Scientist: The target is EthD, a bacterial ethyl tert-butyl ether degradation protein. Where does the nanobody sit on it?

Colleague: Against a helical stretch and the loop and strand that follow. Every structure and outcome we discuss is a computed prediction, with no binding measurements behind it.

Scientist: The target sequence is: MIRVSVLYANEPGKKFDHDYYKNRHMRLVSERLKDAGLVRYEVDKGIAGGAPGAPAPFISAGHLYFNSLADFQKGMGAHGKELMADIPNYTNIAPQIQISEVVV

The starting nanobody is: EVQLLESGGGEVQPGGSLRLSCAASGFTSGYSLDSWYRQAPGKQREWVSVIDNDGSPEYAESVKGRFTISRDNAKNTLYLQMSSLRAEDTAVYYCAKMVFDPRGILNRYWGQGTLVTVKP

We number sequentially along each chain, without an antibody scheme. What happens with the binder mutations L33F and R103Y?

Colleague: This mutant is predicted to be strongly harmful. Originally, L33 in CDR1 rests against the target's K81 and M84, while the backbone of R103 in CDR3 hydrogen-bonds to target Q96. With both aromatic residues installed, no reliable pose emerges, and neither mutation can be singled out.

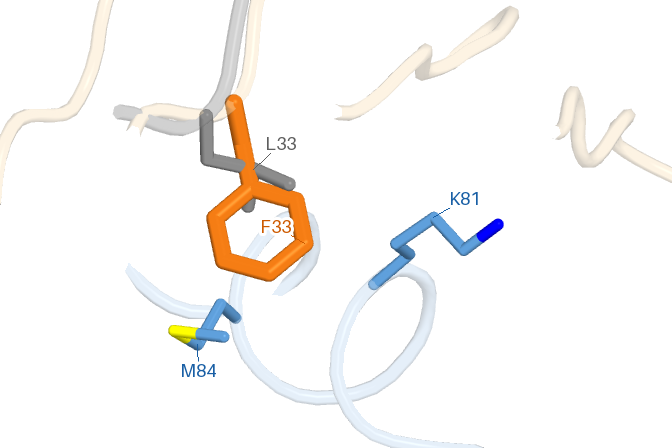
L33F beside target K81 and M84, with the old side chain gray, the new one orange and target residues blue. Only one of the repeated predictions is pictured each time, with dashes for its possible hydrogen bonds; a bond that most other predictions lack is treated as absent in the text.

Scientist: What about E58K and N107T?

Colleague: They are predicted to be very harmful. E58 in CDR2 forms a salt bridge with target K81 and a hydrogen bond to the backbone of target E82, while N107 in CDR3 only grazes target A94. The mutant cannot be placed with confidence. A lysine facing K81 may be repelled, though that is an inference.

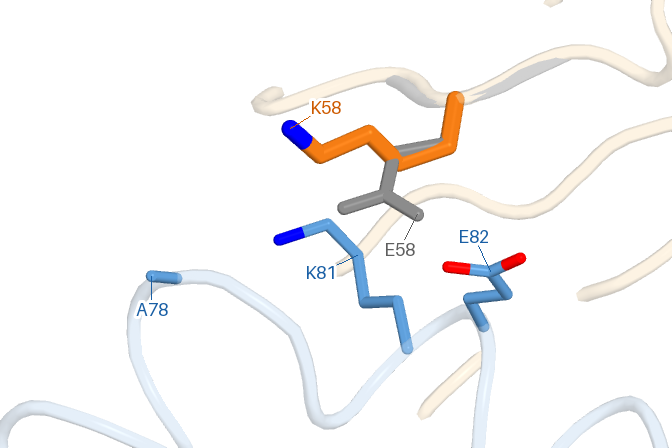
E58K laid onto the earlier pose, near target A78, K81 and E82.

Scientist: And R103G with R108F?

Colleague: Strongly harmful, the predictions say. R108 in CDR3 hydrogen-bonds to the backbone of target M84 and leans on target P88. Phenylalanine's side chain cannot donate such a bond, and glycine may loosen the loop, but there is no dependable pose to show whether either matters.

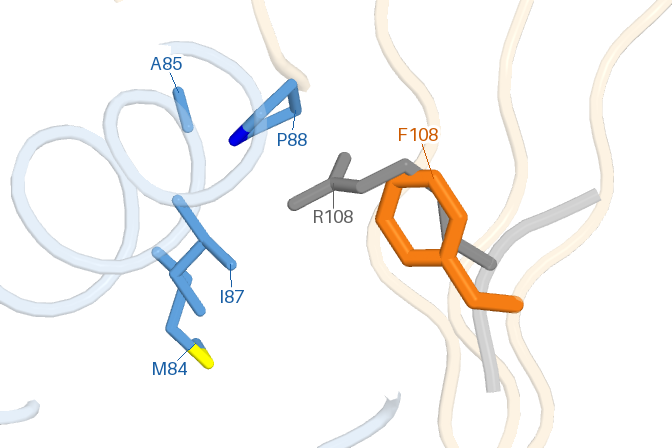
R108F overlaid on the earlier pose, with target M84, A85, I87 and P88.

Scientist: How do M98F and N107D fare?

Colleague: This CDR3 pair is predicted to be harmful. M98 lay against target M84, whereas F98 meets target A85 and P88, and D107 has no lasting contact. The binder shifts, so its L33 reaches target A85 and its E58 reaches target H79. Meanwhile binder Y37, W47 and F100 lose their packing against target P88, A85 and I97, respectively. The rigid ring may fit less easily than flexible methionine.

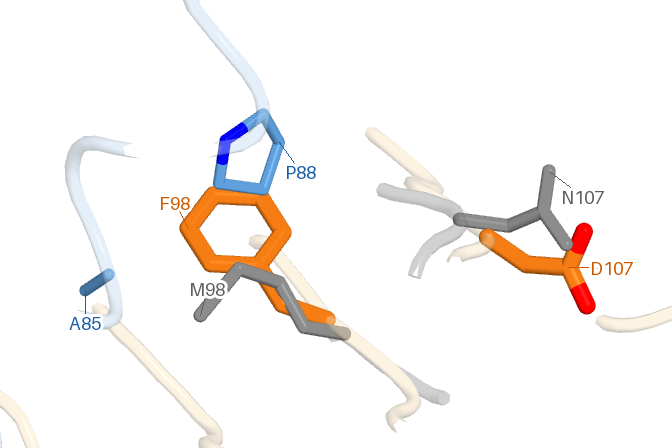
M98F and N107D with target A85 and P88, the old binder laid onto the new pose.

Scientist: What do L33V and L106F do?

Colleague: Together they are predicted to be highly harmful, leaving no trustworthy pose. L106 in CDR3 nestles against target M84 and P95 and makes a backbone-to-backbone hydrogen bond with P95. A ring might crowd that spot, or the shorter valine at 33 might fall short of the target helix. The starting design remains the best design so far.

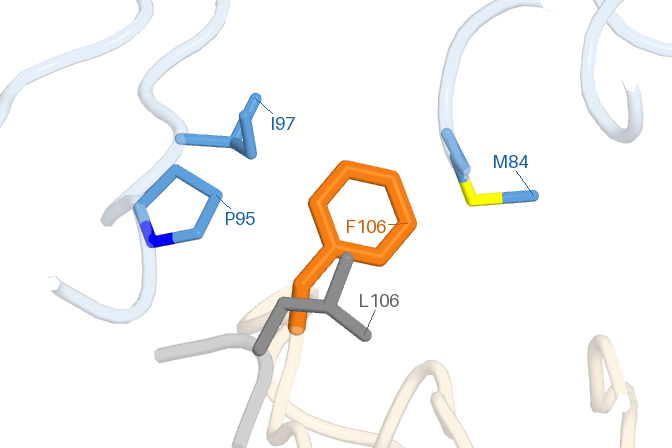
L106F beside target M84, P95 and I97.

Scientist: Suppose L33F is combined with R108F?

Colleague: That is predicted to be helpful, and both mutations carry forward. F33 keeps leucine's contacts with target K81 and M84. F108 gives up arginine's hydrogen bond but lies against target I87 as well as P88, and binder F100 gains contact with target M84. The rings plausibly cover this nonpolar patch more fully. Each appeared earlier alongside a mutation of R103, so either those partners caused the trouble or the phenylalanines work only together.

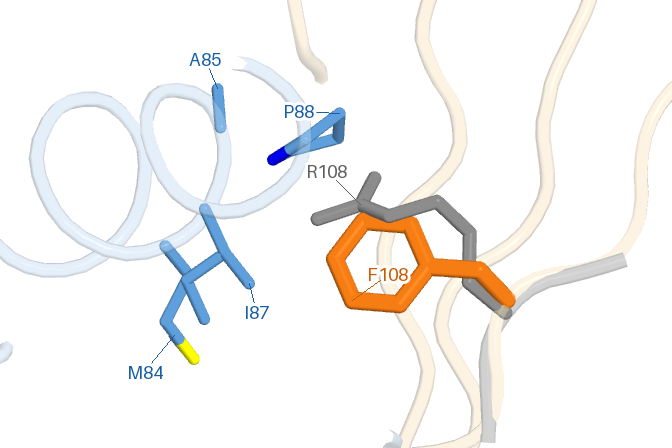
R108F among target M84, A85, I87 and P88.

Scientist: From that design, what about P57A and G104S?

Colleague: The pair is predicted to be severely harmful. P57 in CDR2 merely brushes target K81, but G104 in CDR3 pairs its backbone with that of target I97 through a hydrogen bond. The mutant's placement is uncertain. Glycine permits close approaches and unusual backbone angles, which this pairing may require.

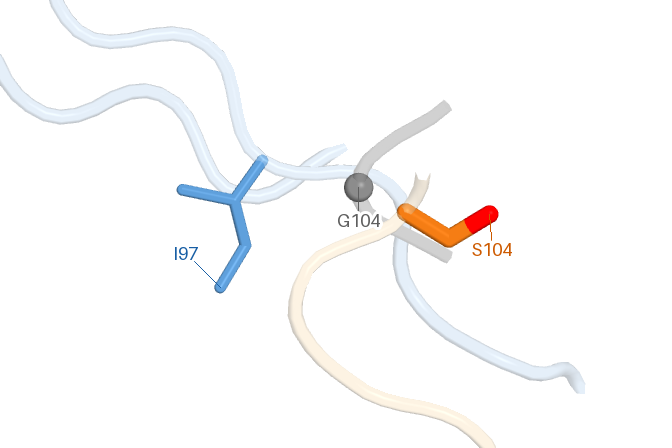
G104S next to target I97.

Scientist: And E58R with G104I?

Colleague: Also predicted to be strongly harmful, with no credible pose. Arginine puts a positive charge where glutamate paired with target K81, and isoleucine adds a branched side chain where the binder's backbone meets target I97. Either could account for the result.

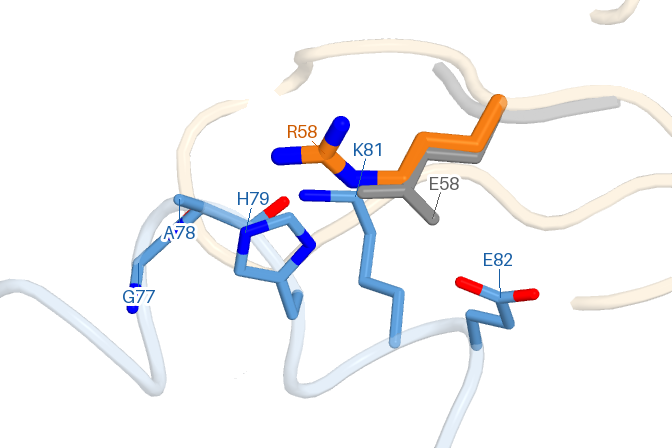
E58R laid onto the earlier pose, near target G77, A78, H79, K81 and E82.

Scientist: What comes of D52G and F108L?

Colleague: A very harmful change is predicted. D52 in CDR2 forms its own salt bridge with target K81, which glycine cannot supply. Leucine offers less surface than F108 to target I87 and P88. Both losses are plausible causes, but the mutant has no reliable pose to inspect.

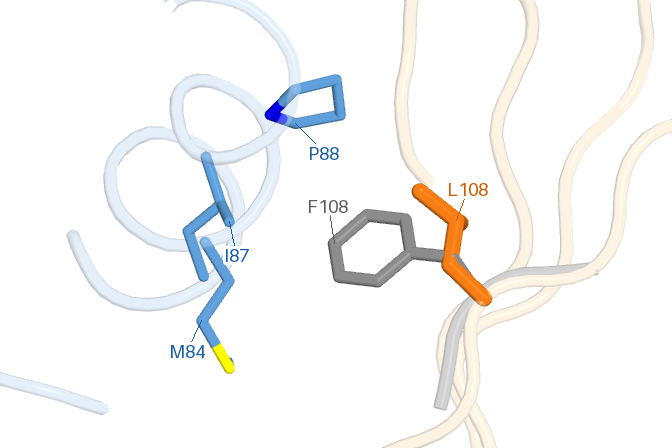
F108L overlaid on the earlier pose, with target M84, I87 and P88.

Scientist: How about E58D and R103G?

Colleague: They are predicted to be highly harmful, and the binder's position becomes unclear. Aspartate keeps the negative charge near target K81 and E82 on a shorter arm. Glycine could still make the backbone bond to target Q96, but may leave CDR3 too flexible. Both mutants containing R103G fare badly, although neither isolates it.

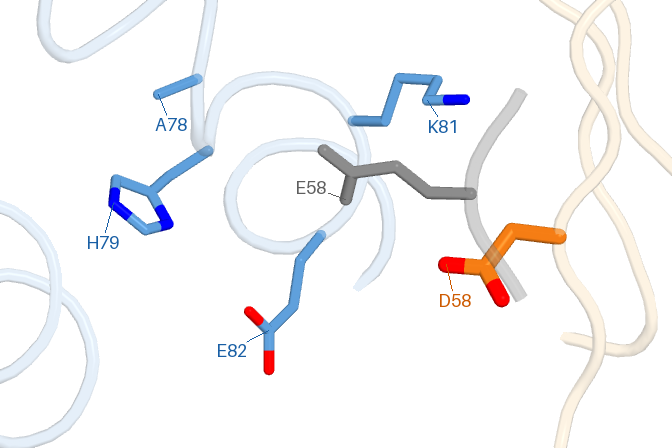
E58D near target A78, H79, K81 and E82.

Scientist: What of V50Q and I105Q?

Colleague: These are predicted to be strongly harmful. V50 in CDR2 touches target K81, and I105 in CDR3 lies along target A94 and Q96. No convincing pose remains. Glutamine brings a polar amide to each place, and burying those without hydrogen-bond partners could be costly.

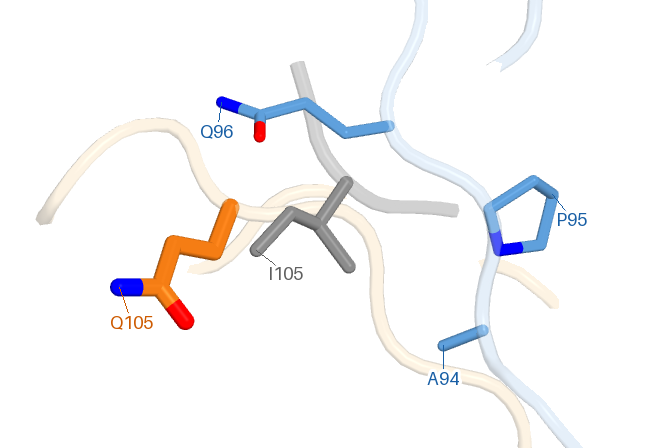
I105Q laid onto the earlier pose, beside target A94, P95 and Q96.

Scientist: And D34M with E58V?

Colleague: This mutant is predicted to be helpful and becomes the best design so far. V58 gives up glutamate's salt bridge and hydrogen bond, and simply packs against target K81 and E82. It also removes a negative charge close to E82, which may repay the loss, since binder D52 is still there to pair with K81. Position 34 in CDR1 has no stable target contact before or after, so the contacts cannot explain any contribution it makes.

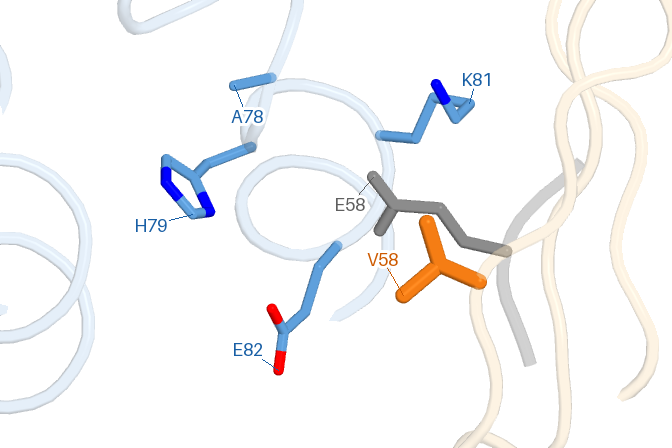
E58V near target A78, H79, K81 and E82.

Scientist: What happens with T28V and P57A?

Colleague: They are predicted to be helpful, and both are kept. Position 28 in CDR1 makes no consistent target contact either way. P57 has none in the preceding design, A57 only skims target K81, and binder M98 loses a contact it had acquired with target A85. These contacts do not explain the gain. The result does suggest that G104S was the problem when it accompanied P57A.

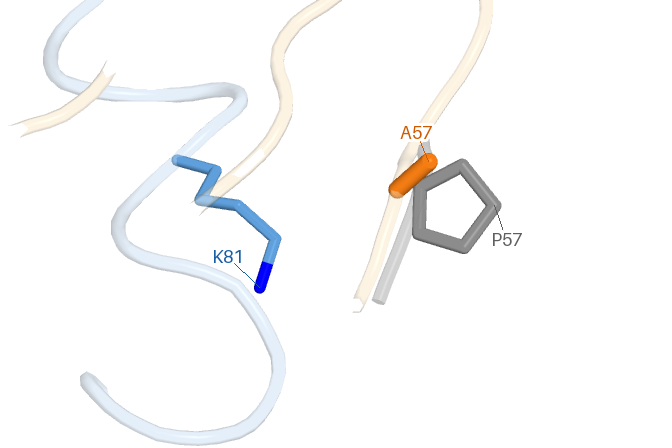
P57A beside target K81.

Scientist: How do A57W and R103S compare?

Colleague: They are predicted to be harmless, leaving things about level, and are not carried forward. Tryptophan, like alanine, hardly reaches target K81. S103 retains the backbone hydrogen bond to target Q96, so that bond does not appear to need arginine's side chain.

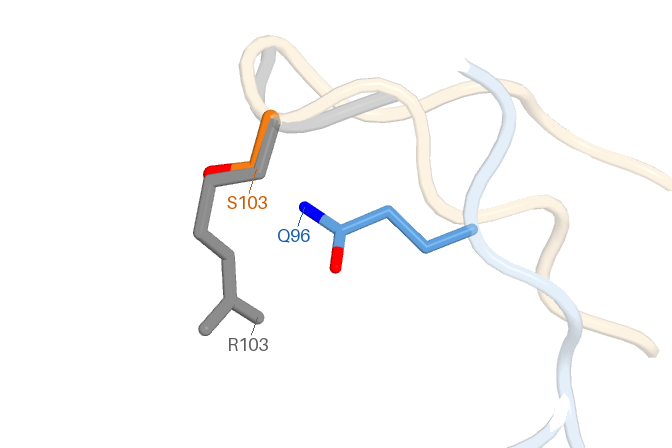
R103S next to target Q96.

Scientist: What about G104R and L106W?

Colleague: That combination is predicted to be severely harmful. G104 and L106 hold the binder's backbone to target I97 and P95, with L106 also against target M84. The mutant has no dependable pose, perhaps because the much larger side chains keep the backbones apart.

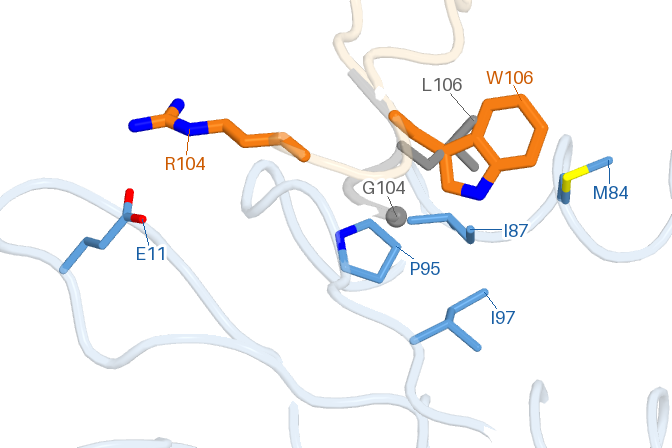
L106W and G104R with target E11, M84, I87, P95 and I97.

Scientist: And S56Y with G104R?

Colleague: Strongly harmful again, by prediction, with the placement unresolved. S56 in CDR2 has only a glancing contact with target K81. Tyrosine could interfere there, but every mutant that replaces G104 fares badly, which points toward disturbed backbone pairing with target I97.

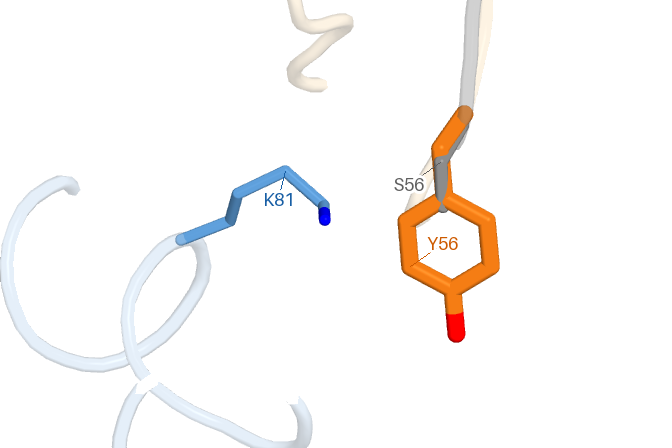
S56Y overlaid on the earlier pose, near target K81.

Scientist: Which design comes out best overall?

Colleague: The one carrying T28V, L33F, D34M, P57A, E58V and R108F. It is predicted to be far better than the start, with a confidently modelled interface.

Its sequence is: EVQLLESGGGEVQPGGSLRLSCAASGFVSGYSFMSWYRQAPGKQREWVSVIDNDGSAVYAESVKGRFTISRDNAKNTLYLQMSSLRAEDTAVYYCAKMVFDPRGILNFYWGQGTLVTVKP

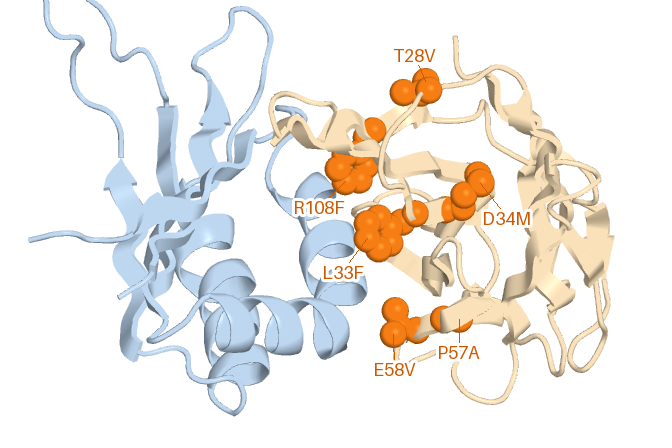
The whole final complex, with the target pale blue, the binder pale orange and side chains that differ from the start as orange spheres.

Scientist: So what does this target want from a binder?

Colleague: The predictions favor nonpolar cover over the target's M84, A85, I87 and P88. On the binder, that means phenylalanines at 33 and 108 together, supported by M98, F100, L106 and the framework aromatics Y37, W47 and W110. Binder Y37 and Q44 also hydrogen-bond to the backbones of target A85 and N89, respectively. Around target K81, the favored arrangement is an acidic partner at binder position 52 with small nonpolar side chains at 50 and 58. Along target P95 to I97, it is backbone hydrogen bonding from CDR3, with glycine at 104, isoleucine at 105, leucine at 106 and arginine or serine at 103.

Scientist: And what should a designer avoid?

Colleague: The predictions disfavor replacing the binder's G104, putting aromatic rings at 98 or 106, and placing a positive charge at 58. They also caution against glycine or tyrosine at 103, glutamines at 50 and 105, and removing D52 while shrinking F108. Because the mutations come in pairs, each preference for a single position remains an inference.